# Side-chain substitutions in a minibinder against Kbp

The target was the bacterial potassium binding protein Kbp.

Target sequence: MGLFKFIKNAGAKVFGPNKETRKETARVEGEINEQERQEDQKAARKLEETIRDLSLQVDGLKIDIEGDTATVKGKAKDQSTREKVVLVVGNVEGIAEVDDRMEVENKEPEAVFHTVETGDTLSKISKEHYGDANKYNEIFEANKPMLKHPDKIYPGQVLRIPARK

Starting binder sequence: MSAEEERESILESLKEAMAADDDEAGERVVERVREFKEERERLGEESDEDDVFYWQIQRYLLFFNSKAFRLFMEII

The two are predicted to dock like this:
Amino acid sequence: MGLFKFIKNAGAKVFGPNKETRKETARVEGEINEQERQEDQKAARKLEETIRDLSLQVDGLKIDIEGDTATVKGKAKDQSTREKVVLVVGNVEGIAEVDDRMEVENKEPEAVFHTVETGDTLSKISKEHYGDANKYNEIFEANKPMLKHPDKIYPGQVLRIPARK
Amino acid sequence: MSAEEERESILESLKEAMAADDDEAGERVVERVREFKEERERLGEESDEDDVFYWQIQRYLLFFNSKAFRLFMEII
Repeated sequence: MGLFKFIKNAGAKVFGPNKETRKETARVEGEINEQERQEDQKAARKLEETIRDLSLQVDGLKIDIEGDTATVKGKAKDQSTREKVVLVVGNVEGIAEVDDRMEVENKEPEAVFHTVETGDTLSKISKEHYGDANKYNEIFEANKPMLKHPDKIYPGQVLRIPARK
Repeated sequence: MSAEEERESILESLKEAMAADDDEAGERVVERVREFKEERERLGEESDEDDVFYWQIQRYLLFFNSKAFRLFMEII
């Protein structure tokens, strides 16, 4: 299907303020790359477990994480499940892109993914995408359980905007 | 301890649990979040900074511990 790039404004950097520490560890680049690969593999396996525990059925689900990109493969039960997996993966700390390579048997019009920016509300996002601010509740429902309250969204959060009918 | 210091302490504990791959410690962190939220409500001091903090916790739990994530979502 495609690459989803989520522009995330990280107010606080994941690596913290000390870039010299990161540069100095680069001289052991081979060892650090293997450590990062092992950590990415563990994170990918944990994320696969979380997706299964959320009852998002994807046959042959495989997630690979490299840097800030997660690649997702498998056959999702339906379009809604496929989209929810992308939503879950896209909201993980440290992931900026989701390369969705899943298949689905019955293709439907695809949702749009929106990264929340400062000043956004679901009503504003709804007006932008649907032309109708009053449809914000459809966005809220499409993003459960990630959203618990329609008034509480945060910059960097990825939202699924269901296809307009 | 101030609310800001408590939020920072809880987040640090979560990062430590993740580094140690310690699922039980992660669940204990979620219980600390429940206690923090209840105290903030009791004092009538709930804030936007608290909500941002809950969002930060959620992003980590998504790929660390699915049981802790589910428990956390029940608290929020």

All structures and outcomes described here are predictions from a structural model, plausible but not verified by measurement.

Round 1. For the binder carrying V to E at position 52, the predicted association with the target was disfavored relative to the starting design, which remained the incumbent. V52, in the binder's third helix, had rested against the target's Y154. The variant could not be placed reliably, but a charged carboxylate probably suits that aromatic ring less than valine does.

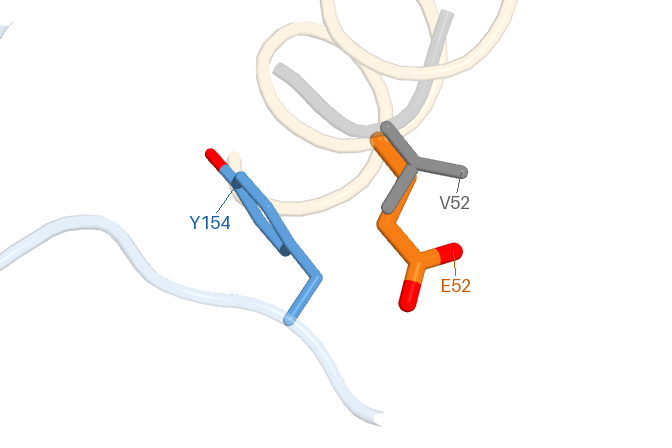
V to E at position 52 beside the target's Y154, with the old side chain in gray, the new one in orange and target residues in blue. Only one of the repeated predictions is pictured each time, with dashes for its possible hydrogen bonds; the text counts only contacts that most of the models share.

Round 2. Substituting W to N at position 55 and L to Y at position 62 was predicted to reduce affinity sharply. W55 had lain against the target's N91, Y154 and Q157, and L62 against its N91, V92 and M146. No dependable pose emerged. Asparagine offers little nonpolar surface and tyrosine may crowd the leucine's site, so either could have been responsible.

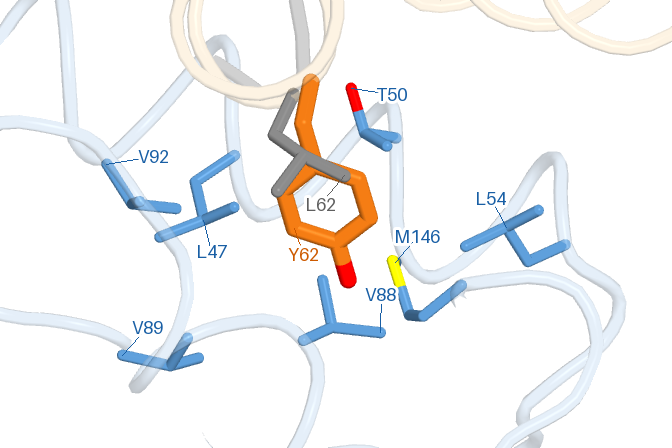
L to Y at position 62, laid onto the earlier design's pose, among target residues including V88, V92 and M146.

Round 3. The computed verdict on D to S at position 21 with D to E at position 51 was reduced binding. The binder's loop residue D21 had formed a salt bridge with the target's K46, and D51 another with K152. Serine cannot pair charges, and glutamate holds its charge farther out, but the uncertain pose left the cause open.

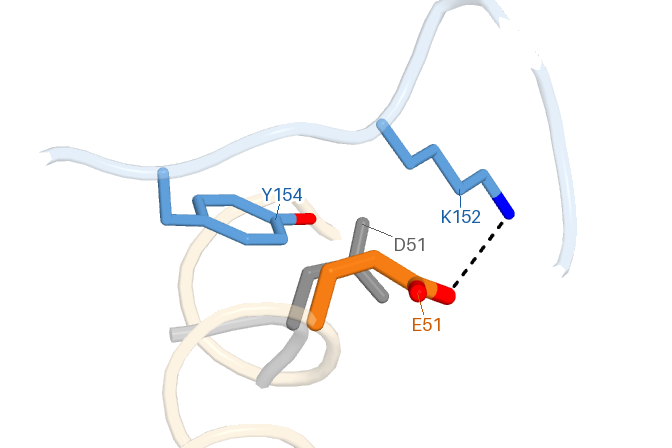
D to E at position 51, with the target's K152 and Y154.

Round 4. With D to Q at position 51 and L to I at position 62, the modelled association was strongly disfavored relative to the incumbent. The binder again lacked a reliable pose. Glutamine removed the charge facing the target's K152, while isoleucine, which branches close to the backbone, may have fitted poorly against the target's V92 and M146.

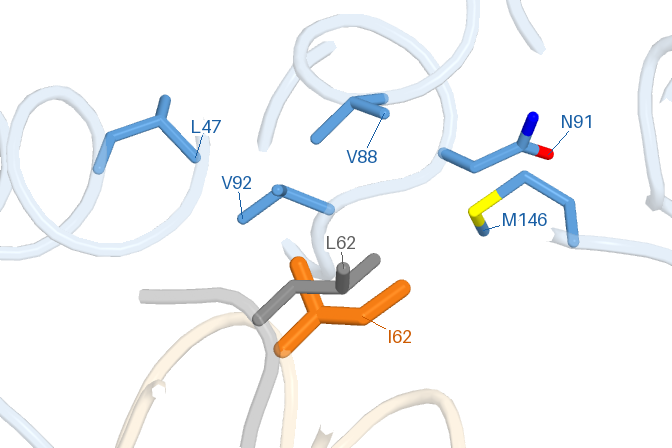
L to I at position 62, near the target's N91, V92 and M146.

Round 5. The D to Y substitution at position 51 was predicted to enhance affinity greatly, and this variant became the incumbent. Y51 gave up the salt bridge but still packed against the target's K152 and Y154, and the binder's D48 took over the pairing with K152. A broad ring probably covers the lysine's hydrocarbon stem and the neighboring tyrosine better than aspartate can.

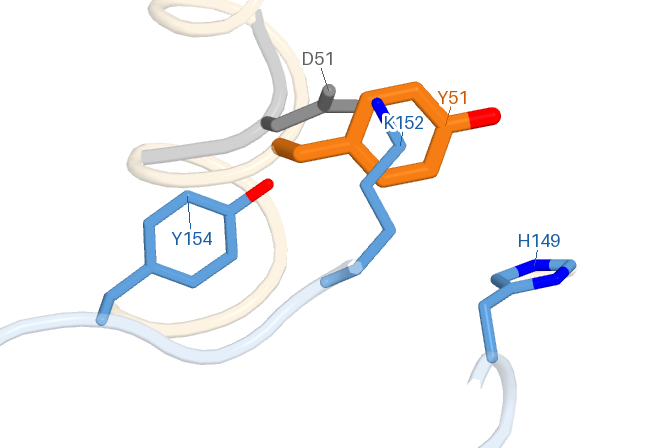
D to Y at position 51, with the target's H149, K152 and Y154.

Round 6. For K to Q at position 15 with L to V at position 62, the predicted verdict was much weaker binding. Binder position 15 made no lasting contact in either form. V62 kept the backbone hydrogen bond to the target's T50 and the packing on V92, but no longer reached N91 or M146. The binder's Q58 also lost its hydrogen bond to the target's M146. The shorter valine was the likelier cause, though it was not tested alone.

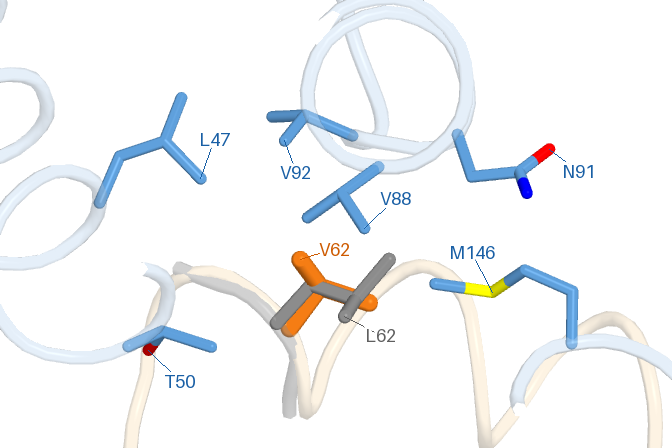
L to V at position 62, among the target's T50, N91, V92 and M146.

Round 7. For the binder carrying R to H at position 59, the predicted association was far less favorable than the incumbent's. R59 had engaged the target's loop residue E93 through packing, a salt bridge and a hydrogen bond between backbones. The variant had no trustworthy pose; perhaps a stiff ring so near the main chain hindered that close approach.

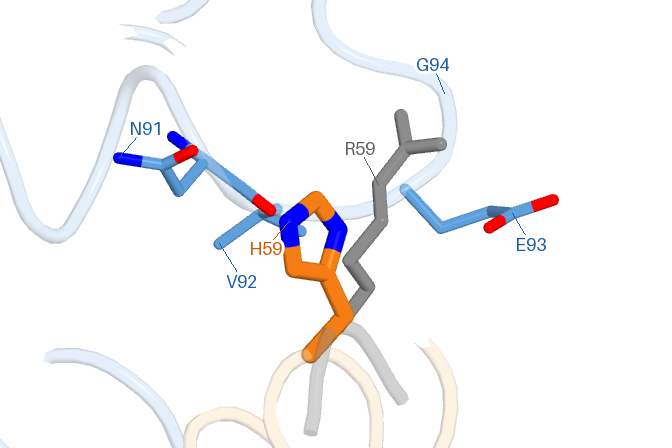
R to H at position 59, beside the target's loop around V92 and E93.

Round 8. Combining Y to D at position 51 with W to F at position 55 gave a large predicted loss of affinity. D51 touched the target's Y154 but not K152, and the binder's D48 lost its salt bridge to that lysine. F55 kept the target's Y154 and Q157 but lost N91. Because this pair undid the substitution from round 5, the decline could not be assigned to phenylalanine.

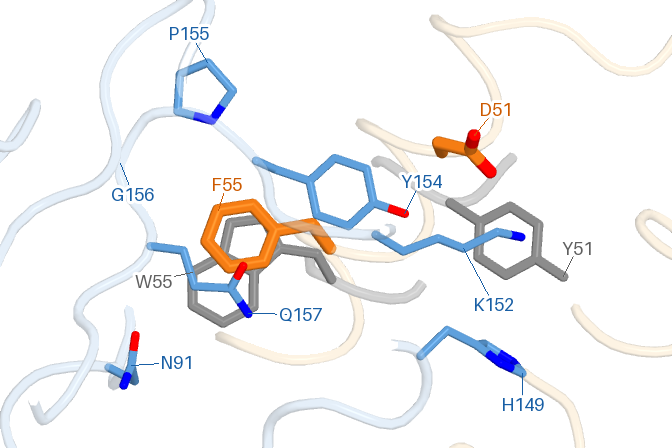
W to F at position 55 and Y to D at position 51, with target residues including K152, Y154 and Q157.

Round 9. The modelled verdict on F to L at position 69 was greatly reduced binding. F69, in the binder's fourth helix, had packed against the target's L54, whereas leucine only grazed L54 and T50. The binder's S66 also lost its packing on the target's T50. Despite new contacts elsewhere, the result suggested that this patch needs the reach of an aromatic ring.

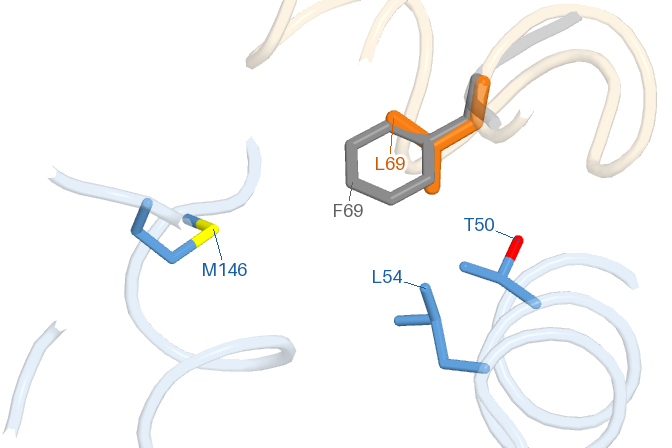
F to L at position 69, facing the target's T50, L54 and M146.

Round 10. With A to L at position 19, the computed association was heavily disfavored relative to the incumbent. In the binder's first helix, alanine had just brushed the target's P17, and leucine brushed V14 instead. Such marginal contacts did not explain so large a decline.

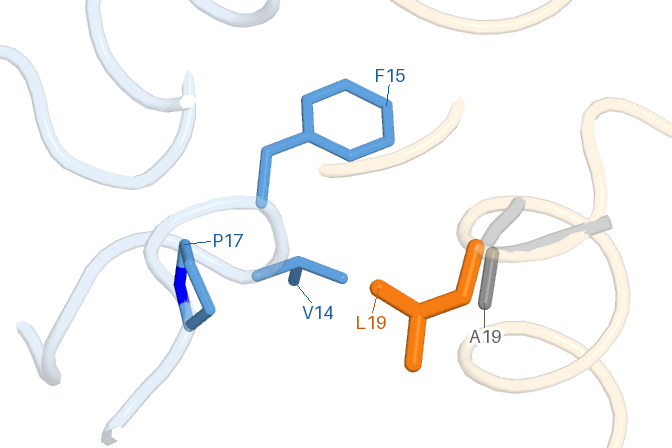
A to L at position 19, near the target's V14, F15 and P17.

Round 11. The variant with Y to H at position 60 and F to K at position 63 was predicted to have enhanced affinity, and it became the incumbent. H60 packed on the target's E93 as tyrosine had. K63 lost phenylalanine's contact with the target's F15 but kept A43, V92 and E93, adding a salt bridge to E93 and a hydrogen bond to its backbone. Lysine plausibly suits this site because its stem covers nonpolar surface while its tip reaches the acid, although the two substitutions shared the credit.

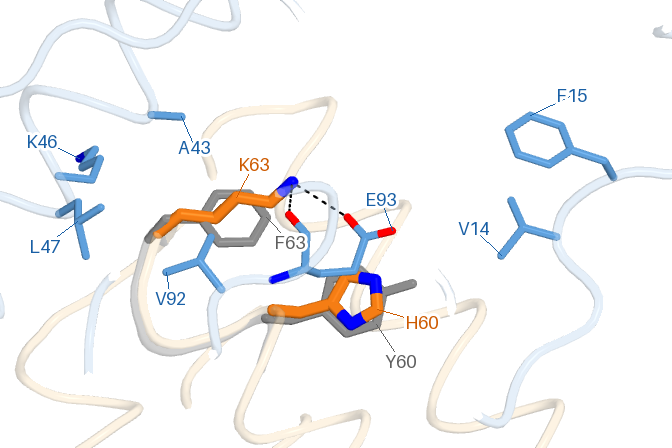
F to K at position 63 and Y to H at position 60, with target residues including A43, V92 and E93.

Round 12. The predicted verdict on R to K at position 59 with F to Y at position 69 was weaker binding. K59 formed a salt bridge with the target's E93 but lost the hydrogen bonds that arginine made, in the incumbent, to the backbone of the target's K8 and N91. Y69 still packed on the target's L54. The contacts did not reveal which substitution was costly.

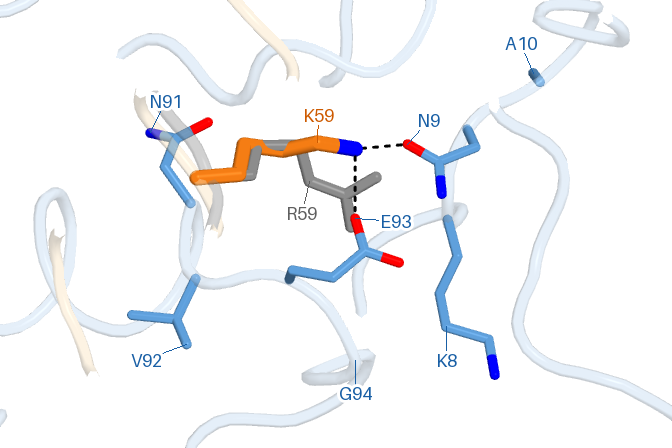
R to K at position 59, with target residues including K8, N91 and E93.

Round 13. For the binder carrying Y to H at position 51 and F to R at position 64, the modelled association was strongly disfavored relative to the incumbent. No reliable pose was found. Histidine offers the target's K152 and Y154 a smaller, more polar ring, and arginine might be repelled by the target's K46, which F64 had only skimmed.

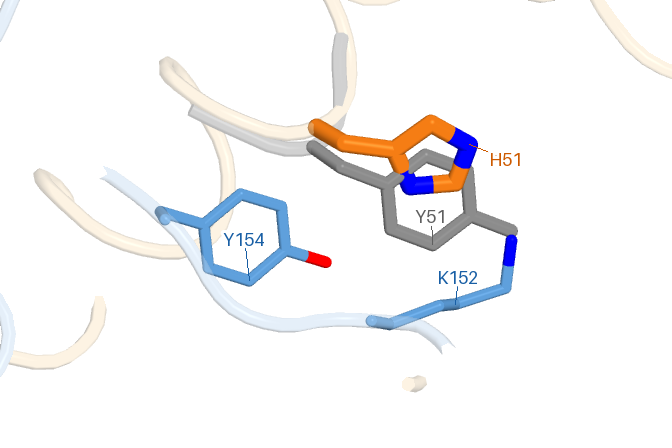
Y to H at position 51, with the target's K152 and Y154.

Round 14. Together, D to P at position 21 and K to L at position 63 were predicted to lower affinity substantially. P21 lost the salt bridge to the target's K46. L63 packed against the target's F15, L47 and V92 but gave up all contact with E93. The new hydrophobic packing apparently could not make up for the lost charge pairs.

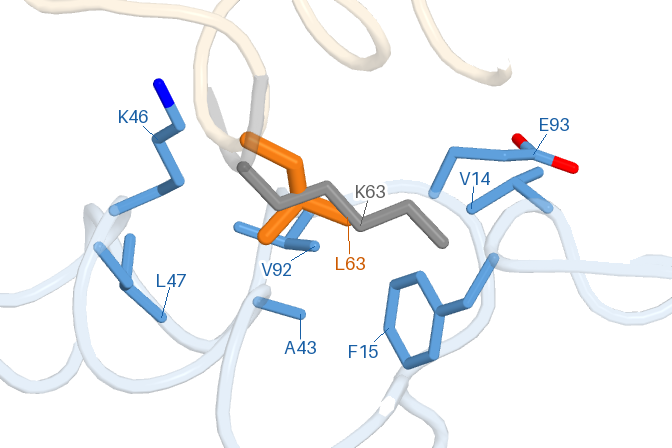
K to L at position 63, among target residues including F15, L47, V92 and E93.

Round 15. The computed verdict on Q to W at position 58 with F to Y at position 64 was reduced binding. W58 packed on the target's N91 and M146 but lost glutamine's hydrogen bond to the M146 backbone, while Y64 remained marginal. Contacts formed elsewhere, but the binder's L62, S66 and M73 each lost one, suggesting that the bulky indole may have shifted the interface.

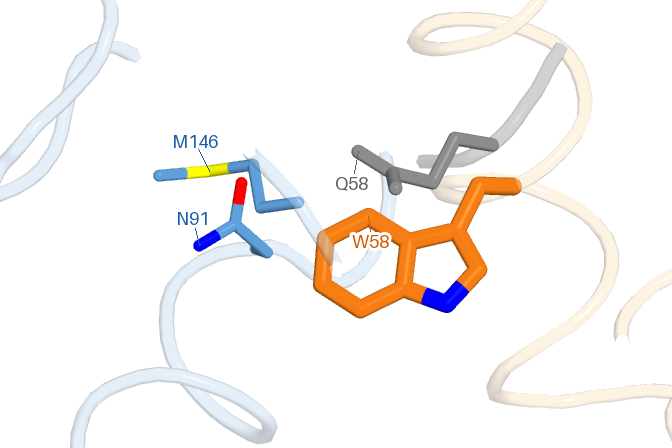
Q to W at position 58, with the target's N91 and M146.

Round 16. With W to F at position 55 and R to S at position 59, the predicted association was favored over the incumbent's, and both substitutions were carried forward. F55 kept the target's Q157 but lost G156. S59 shed the hydrogen bonds to the target's K8 and N91, yet retained the packing and backbone hydrogen bond with E93. These losses did not explain the gain, though they suggested that arginine's long side chain was dispensable here.

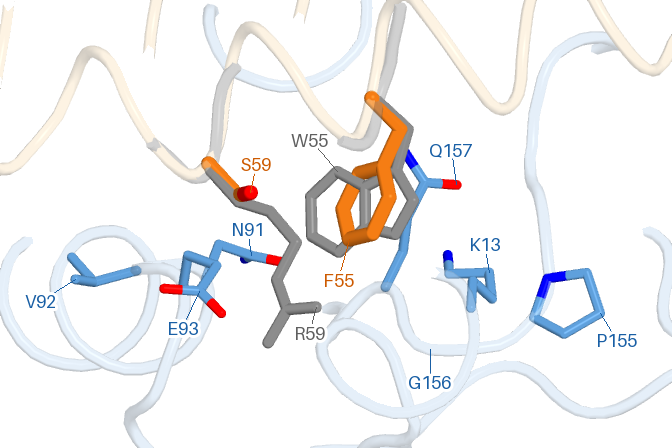
R to S at position 59 and W to F at position 55, with target residues including E93, G156 and Q157.

Round 17. The K to F substitution at position 63 was predicted to reduce affinity greatly. F63 packed on the target's A43, V92 and E93 but lost lysine's salt bridge and its hydrogen bond to the E93 backbone. A new hydrogen bond from the binder's S59 to that glutamate did not compensate. This isolated reversal supported lysine's part in the gain of round 11.

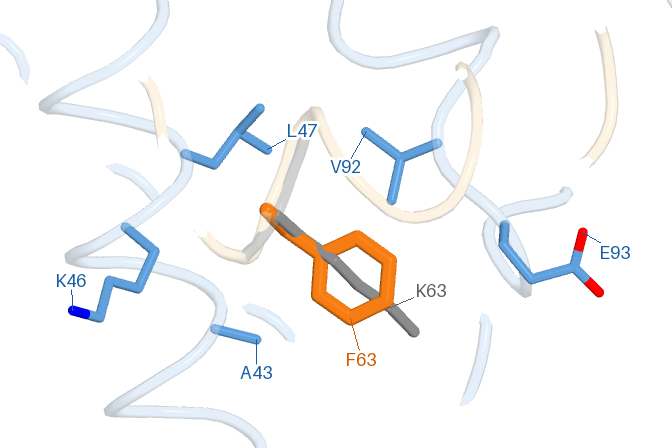
K to F at position 63, with target residues including A43, V92 and E93.

The best design was the one from round 16, with a confidently modelled interface and much stronger predicted binding than the start. It carried D to Y at position 51, W to F at position 55, R to S at position 59, Y to H at position 60 and F to K at position 63.

Final binder sequence: MSAEEERESILESLKEAMAADDDEAGERVVERVREFKEERERLGEESDEDYVFYFQIQSHLLKFNSKAFRLFMEII

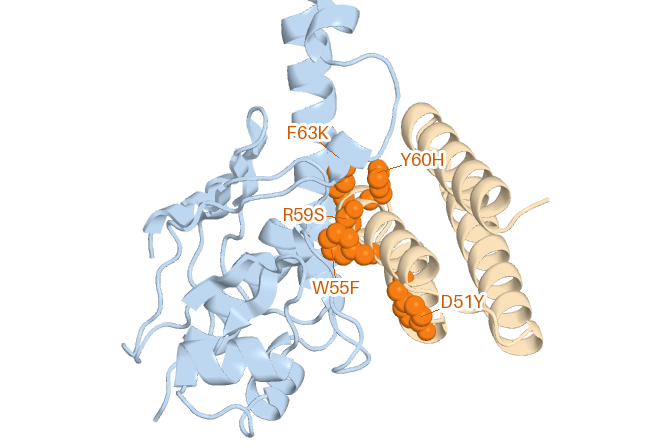
The final complex, with the target in pale blue, the binder in pale orange and side chains that differ from the start as orange spheres.

Against Kbp, the predictions favor an interface carried by the binder's third and fourth helices. The clearest preferences, each shown by a single substitution, are tyrosine at position 51 against the target's K152 and Y154, lysine at 63 reaching its E93, and phenylalanine at 69 on its L54. Valine at 52 is also preferred to glutamate beside the target's Y154.

Evidence from paired substitutions is less certain. It favors leucine at binder position 62 against the target's V92 and M146, glutamine at 58 for the M146 backbone, and aspartate at 21 opposite K46. It also supports phenylalanine at 55 on the target's Q157, with serine at 59 and histidine at 60 beside its E93.

In the binder, the predictions argue against histidine at 59, leucine at 19 or 69 and, more tentatively, reshaping L62 or trading the charges at 21 and 63 for nonpolar side chains.